Nanobody design against a PqqD family protein

The target, a PqqD family protein from a Marinimicrobia bacterium: MVDLRTVIPRPLVSHEIGKDGRVILLKPKFNSSFFKKYIMSRMKRPFYRIYLDEIGSAVWMKIDGKKCAATIADELYEEFKEKVEPRYERLWIFLVSMKRGKLVEF

The starting nanobody, numbered sequentially along its chain: QVQLQESGGGLVQAGGSLRLSCAASGSIISDYPIGWYRQAPGKQREFVAISEDENLYYAGSVKGRFTISRDNAKNTVYLQMNSLEPEDTAVYYCNVFSLTGDYWGQGTQVTVSA

Computed backbone of the complex, before any changes:
């Protein structure tokens, strides 16, 4: 496993806060294209909405392009305790999944 | 919601092998990181192995001895455990961990006797 002190994730998509305080990610239906702006502006719903749970929402709000993943994991532990343990391995899997999904980069 | 059921645990002598199964229902596991954790008495839950897309990750203590695999047709993940040691004695849990949910099975006991 990579050293999480060297991993500094940053967001690639915008989000909304739902009525329950949870994060809703807004992933564009087209990733990259000069036609993205033209096509998506004509669409009724140009985004996929991803409804995060409580833990996923907390992870997202800590991703700021400044904190390293090790710090994010420790902050999650202070909030959720045993629910996020083992925190480094589980956060790493979150980050890898989000990067593959084009939600974050690092 | 995803429901997970582990099976295949039991008593085995050191050096032996077991294969654990985790059957999932309620969602297709091919879309999620899924894997195995274990907890021995008096210890914290520790990572064992996880399958995320094409990537496989193993704890250092089990690398080379344990193999995680999937059967997407059966919506099931497996943990093949070889060269078992008494230190592998624990309750083994299957887990799906995603941005939209964190689901755990009830666990299956593995006991490795000297």
């Amino acid at each position: 496993m990579v050293d999480l002190r060297t991993v500094i994730p940053r967001p690639l998509v915008s989000h909304e806060i739902g009525k329950d305080g949870r994060v809703i990610l807004l992933k564009p239906k087209f990733n990259s294209s000069f036609f993205k702006k033209y096509i998506m502006s004509r669409m009724k719903r140009p985004f996929y909405r991803i409804y995060l749970d409580e833990i996923g929402s907390a992870v997202w709000m800590k991703i700021d392009g400044k904190k390293c993943a090790a710090t994010i994991a420790d902050e999650l532990y202070e909030e959720f305790k045993e629910k996020v343990e083992p925190r480094y391995e589980r956060l790493w899997i979150f980050l890898v999944s989000m990067k593959r999904g084009k939600l974050v980069e690092f | 919601q995803v429901q997970l059921q582990e099976s295949g645990g039991g008593l085995v002598q050191a050096g032996g092998s077991l294969r654990l199964s985790c059957a999932a229902s309620g969602s297709i596991i091919s879309d999620y990181p899924i894997g195995w954790y274990r907890q021995a008495p008096g210890k914290q839950r520790e990572f064992v192995a996880i399958s995320e897309d094409e990537n496989l990750y193993y704890a250092g203590s089990v690398k080379g001895r344990f193999t995680i695999s999937r059967d997407n047709a059966k919506n099931t993940v497996y943990l093949q455990m070889n060269s078992l040691e008494p230190e592998d004695t624990a309750v083994y849990y299957c887990n799906v961990f995603s941005l939209t949910g964190d689901y755990w099975g009830q666990g299956t006991q593995v006991t490795v006797s000297a």

Nothing here has been measured: all structures and effects on binding are model predictions.

Candidate 1. The starting design is the first reference. N95->H changes a CDR3 residue that only grazes target R90. Once this mutation is made, the predicted interaction is severely undermined. No reliable pose emerges, perhaps because a rigid ring does not fit so close to the arginine.

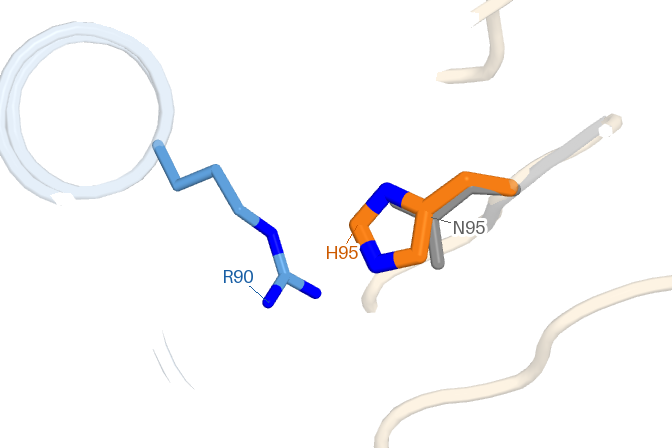
N95->H overlaid on the reference pose near target R90, with the old side chain gray, the new one orange and target residues blue. These views use one predicted model apiece and draw its polar contacts as dashes; only those that persist from model to model count as bonds in the text.

Candidate 2. N95->T, F97->A, L99->F and T100->L all fall in CDR3. N95 brushes target R90, F97 rests against R90 and F94, and T100 skims target I50, Y51 and D53. L99 meets target L52, F94 and M98 and pairs its backbone with that of target D53. Scoring places the predicted binding far below the reference. The complex cannot be modelled with confidence. Losing the aromatic ring at 97 is a plausible cause, though the mutations cannot be separated.

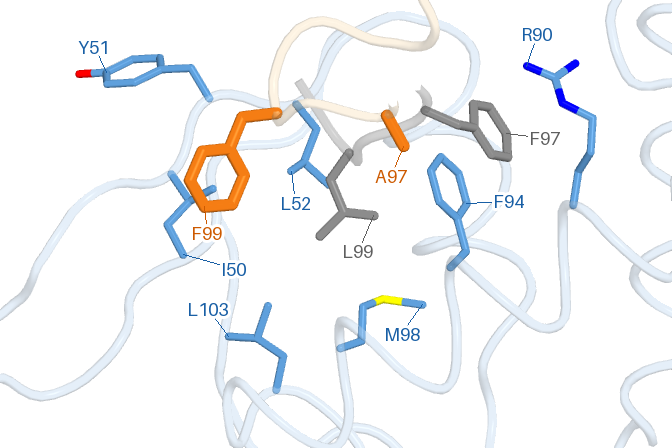
L99->F and F97->A overlaid on the reference pose, with target L52, R90, F94 and M98.

Candidate 3. I50->F, in CDR2, comes with F97->Y, S98->G and D102->L. Binder I50 lies against target I93, F97 covers R90 and F94, S98 grazes target D53 and F94, and D102 forms a salt bridge with R90. This variant's predicted binding is judged far worse, and its pose is uncertain. Leucine cannot balance the arginine's charge, which may be part of the cost.

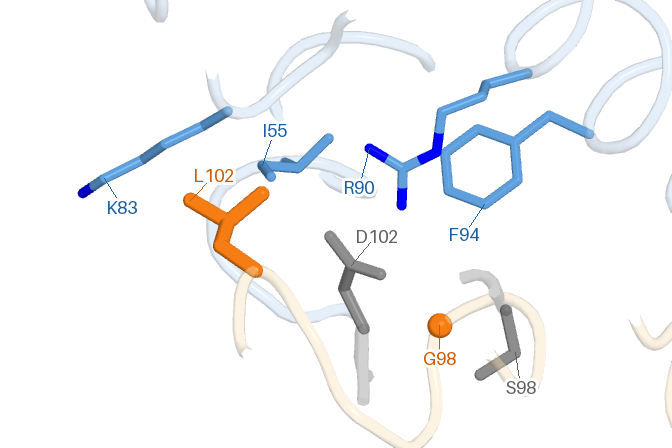
D102->L and S98->G overlaid on the reference pose, near target R90 and F94.

Candidate 4. P33->G and I34->G in CDR1 join E52->D and L99->P. P33 touches target I93, I34 has no lasting contact, and L99 sits against target L52, F94 and M98. E52 hydrogen-bonds to target S97 and forms a salt bridge with R100. With these mutations, the modelled interaction is greatly weakened and no dependable pose remains. Adjacent glycines could loosen the fold, especially as position 34 probably points into the nanobody's core.

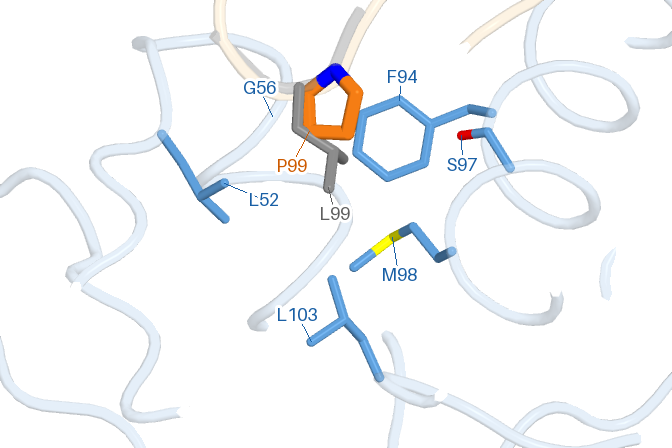
L99->P with target L52, F94, S97 and M98.

Candidate 5. The mutations are P33->S, I50->P, E52->T and G101->I. Binder P33 and I50 both touch target I93, E52 engages S97 and R100, and the G101 backbone hydrogen-bonds to target D53. The prediction puts this candidate far below the reference, without a credible pose. Proline could disturb the strand at 50, and isoleucine could strain the loop at 101, but no single cause is established.

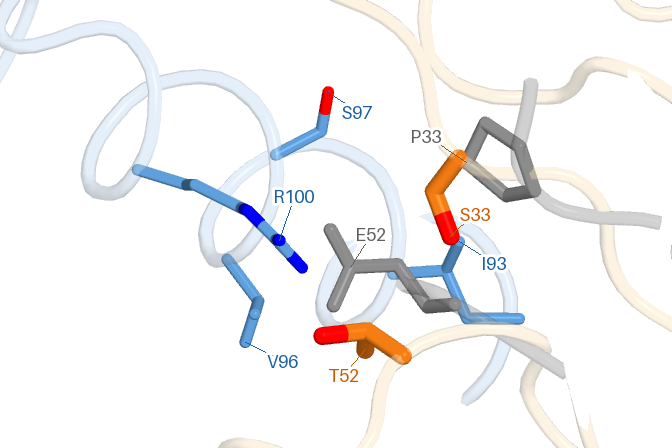
E52->T and P33->S with target I93, V96, S97 and R100.

Candidate 6. E52->T is now tested alone, replacing the glutamate that reaches target S97 and R100. Its computed binding is judged far worse, and the model cannot settle on a pose. Threonine is shorter and uncharged, so the starting interface probably depends on an acid here to meet R100. This mutation could by itself account for candidate 5.

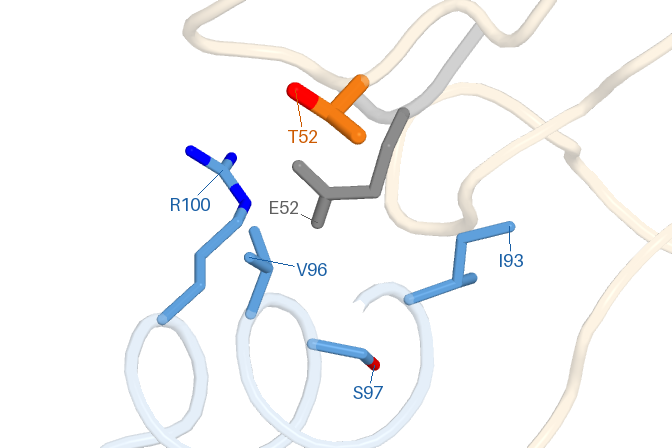
E52->T with target I93, V96, S97 and R100.

Candidate 7. I50->F alone enlarges a binder side chain that lies against target I93. Once it is made, the predicted interaction is badly undermined, leaving no trustworthy pose. Both residues are hydrophobic, so the likely problem is shape: a broad, rigid ring may not fit against the target helix. It could also explain candidate 3.

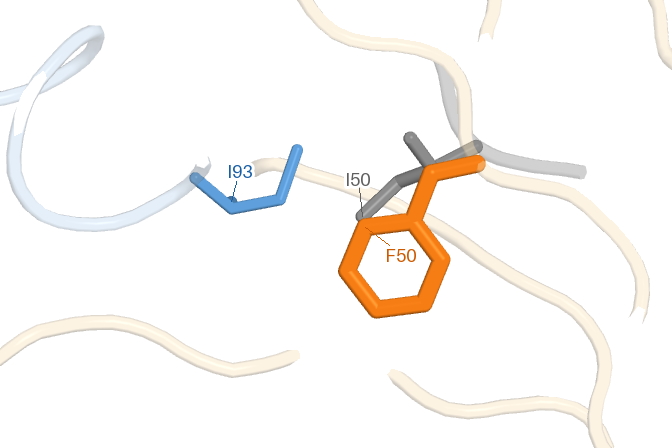
I50->F beside target I93.

Candidate 8. F97->H changes the ring that covers target R90 and F94. Scoring places the expected binding far below the reference, and the pose is unresolved. Histidine is smaller and more polar, and probably makes a poorer partner for F94 and the hydrocarbon stem of R90.

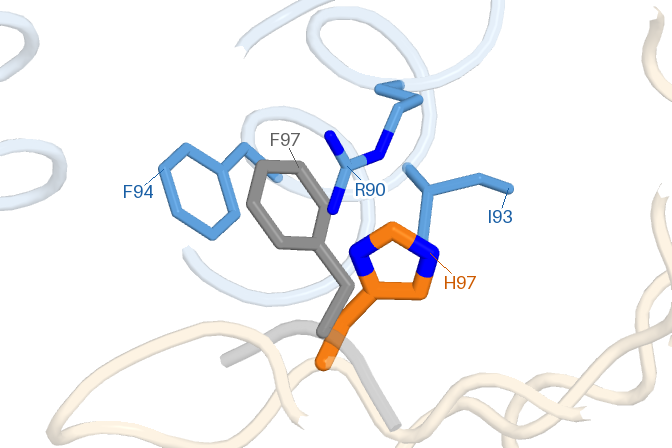
F97->H overlaid on the reference pose, with target R90, I93 and F94.

Candidate 9. T100->H alters a residue in faint contact with target I50, Y51 and D53. The variant's predicted binding is judged equivalent, so the reference stays. H100 still only skims target I50 and Y51, while binder L99 gains contact with target L103 and loses its backbone bond to target D53. Position 100 appears peripheral, and the neighboring changes may offset each other.

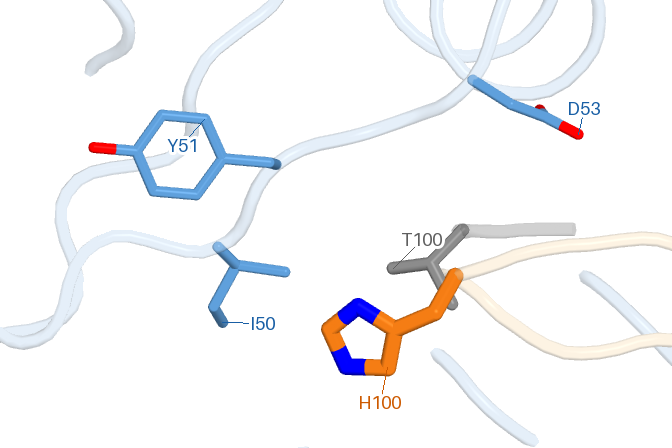
T100->H with target I50, Y51 and D53.

Candidate 10. I28->T and D31->N, at CDR1 positions without steady contacts, accompany E52->D and L99->P. E52 engages target S97 and R100, while L99 touches target L52, F94 and M98 and bonds to the target D53 backbone. Together they strengthen the predicted interaction, and this candidate becomes the reference.

D52 keeps the R100 salt bridge and now lies against target V96, while binder P33 gains S97. P99 gives up target L52 but retains F94, M98 and the backbone bond. T28 and N31 remain out of contact. Proline may stiffen CDR3 in a useful shape, and aspartate preserves the charge that threonine lacked, but no mutation can take sole credit.

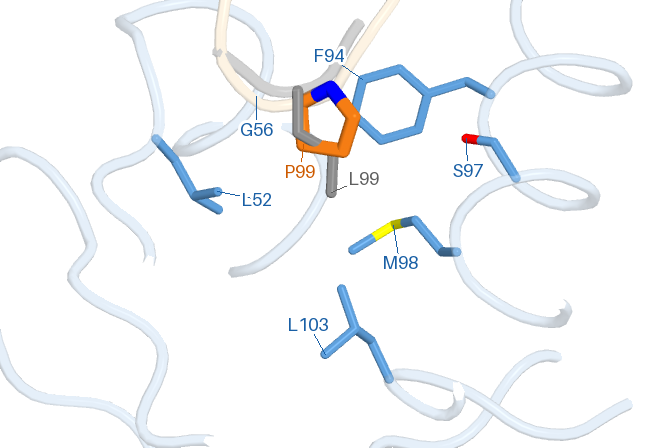
L99->P with target L52, F94, S97 and M98.

Candidate 11. P33->G removes a ring that now touches target I93 and S97. Scoring places the predicted binding far above the reference, which this candidate replaces. G33 scarcely reaches I93, and the pose shifts. Binder F47 and I50 gain contact with target P86. Y37 gives up packing against R90 and takes over from binder R45 in hydrogen-bonding to the target E85 backbone, while R45 moves away from the like charge of R90.

Removing the ring probably lets the nanobody settle into a better position. Candidate 4 also carried G33, D52 and P99, so its poor result points to I34->G, although it lacked T28 and N31 as well.

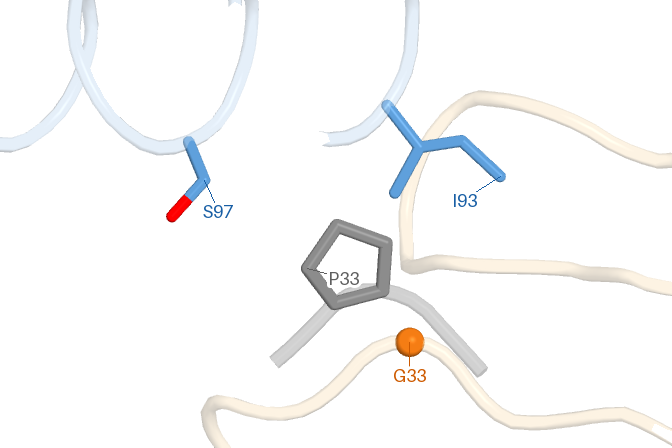
P33->G with target I93 and S97.

Candidate 12. D53->E lengthens a CDR2 acid that forms a salt bridge with target R100. Predicted binding is judged about equal, and the mutation is not kept. E53 has no steady target contact. The bridge may be dispensable because binder E54 also pairs with R100 in the reference.

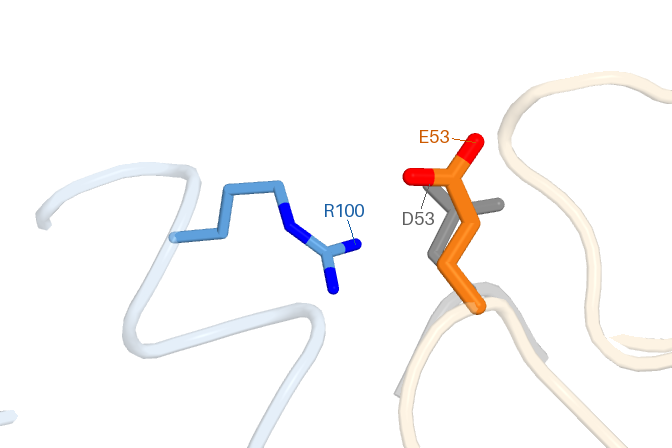
D53->E with target R100.

Candidate 13. N95->P, F97->L, S98->T and G101->E rework CDR3. N95 now hydrogen-bonds to target R90, and F97 contacts R90, I93 and F94. S98 grazes target D53 and F94, and the G101 backbone bonds to that same D53. With these mutations, the modelled interaction is heavily undermined and no convincing pose is found. Possible causes include the lost hydrogen bond at 95, the lost ring at 97 and a new acid beside target D53.

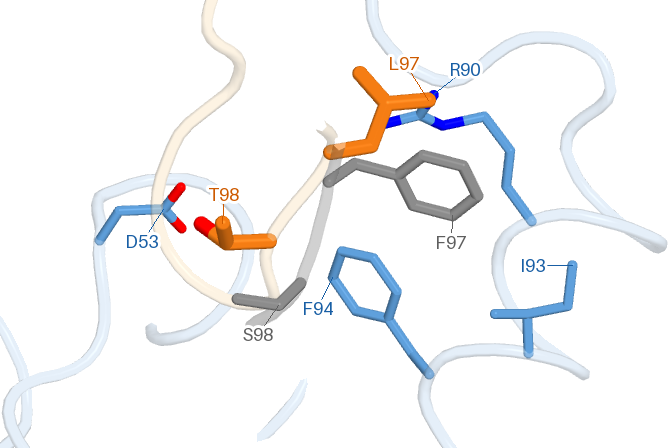
F97->L and S98->T overlaid on the reference pose, with target D53, R90, I93 and F94.

Candidate 14. T28->S, N31->D and L56->I change residues without steady contacts, and Y57->F changes one lying against target M1, E89 and I93. The prediction is level with the reference, which stays. F57 keeps those contacts and adds target W92, while the others remain clear of the target. The ring at 57 seems to matter more than its hydroxyl.

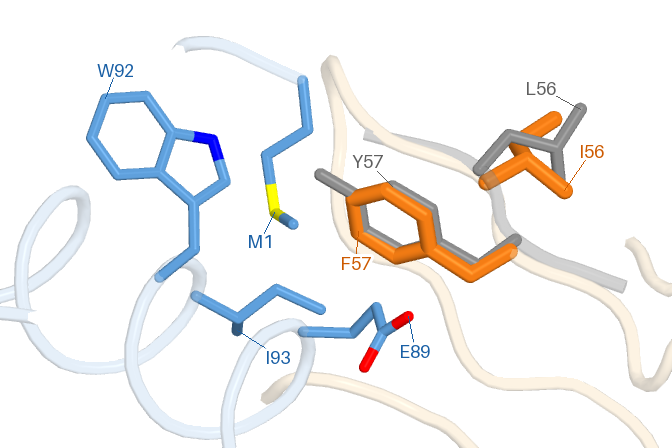
Y57->F and L56->I with target M1, E89, W92 and I93.

Candidate 15. N55->G removes a CDR2 side chain that hydrogen-bonds to target W92. Its computed binding is judged worse. G55 makes no lasting contact, and the pose shifts in a way that reverses the changes seen in candidate 11. Binder F47 and I50 lose P86, Y37 returns to packing against R90, and R45 reclaims the E85 backbone while again approaching R90. The bond to W92 probably helps hold the favored orientation.

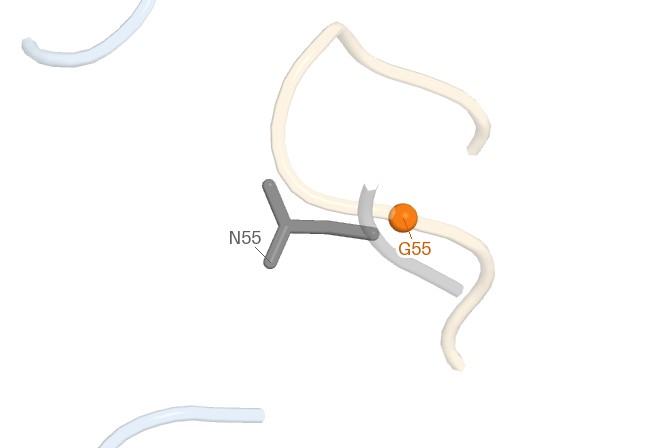
N55->G with the earlier binder overlaid on the new pose, and no target residue near enough to draw.

Candidate 16. S51->R puts a long, charged side chain at a CDR2 position that just brushes target I93. Once it is made, the predicted interaction is essentially preserved, and the reference is unchanged. R51 touches I93 just as lightly, suggesting that the side chain points away from the interface.

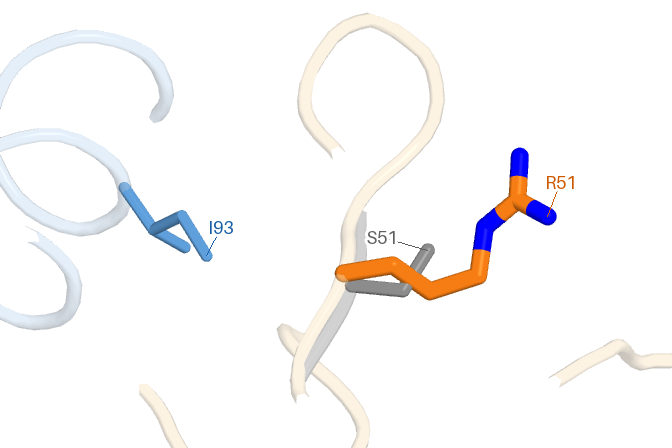
S51->R with target I93.

Candidate 17. I50->M replaces a binder residue now nestled among target P86, E89, R90 and I93. Scoring places the expected binding level with the reference, so isoleucine stays. Methionine keeps the same contacts. Its flexible chain can presumably adapt where phenylalanine, tried in the starting design, could not.

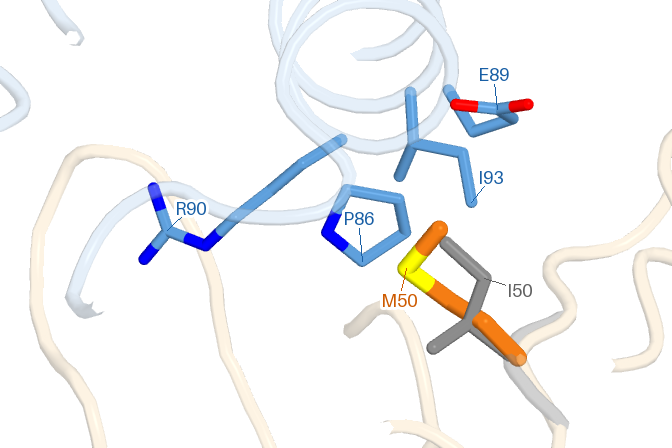
I50->M with target P86, E89, R90 and I93.

The best design is candidate 11, carrying I28->T, D31->N, P33->G, E52->D and L99->P. Its interface is modelled with confidence, and it is predicted to bind far better than the start.

Its sequence is: QVQLQESGGGLVQAGGSLRLSCAASGSTISNYGIGWYRQAPGKQREFVAISDDENLYYAGSVKGRFTISRDNAKNTVYLQMNSLEPEDTAVYYCNVFSPTGDYWGQGTQVTVSA

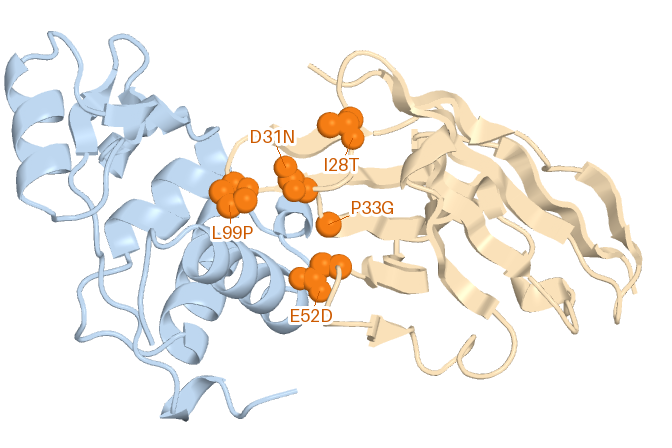
The final complex, with the target pale blue, the binder pale orange and side chains that differ from the start as orange spheres.

The predictions favor a binder that covers the target helix bearing R90, I93 and F94 with well-fitting hydrophobic side chains. That means phenylalanine at 97, isoleucine or methionine at 50, and tyrosine or phenylalanine at 57. Binder P99 covers target F94 and M98, and F47 meets P86. Glycine at 33 gives the clearest single gain, apparently by making room.

Around this patch, the predictions favor polar partners. Target R90 takes a salt bridge from D102 and hydrogen bonds from N95 and Y37, which also bonds to the E85 backbone. Target W92 pairs with N55, and target D53 with the CDR3 backbone at 99 and 101. Target R100 is met by the CDR2 acids, binder D53 and E54 in the final pose, where D52 lies against I93.

Binder positions 28, 31, 51, 53, 56 and 100 appear tolerant of the substitutions tried. The predictions argue against histidine at 95 or 97, phenylalanine at 50 and threonine at 52, all tested in the starting design, and against glycine at 55. Glycine at 34 is also suspect, though it was never tested alone.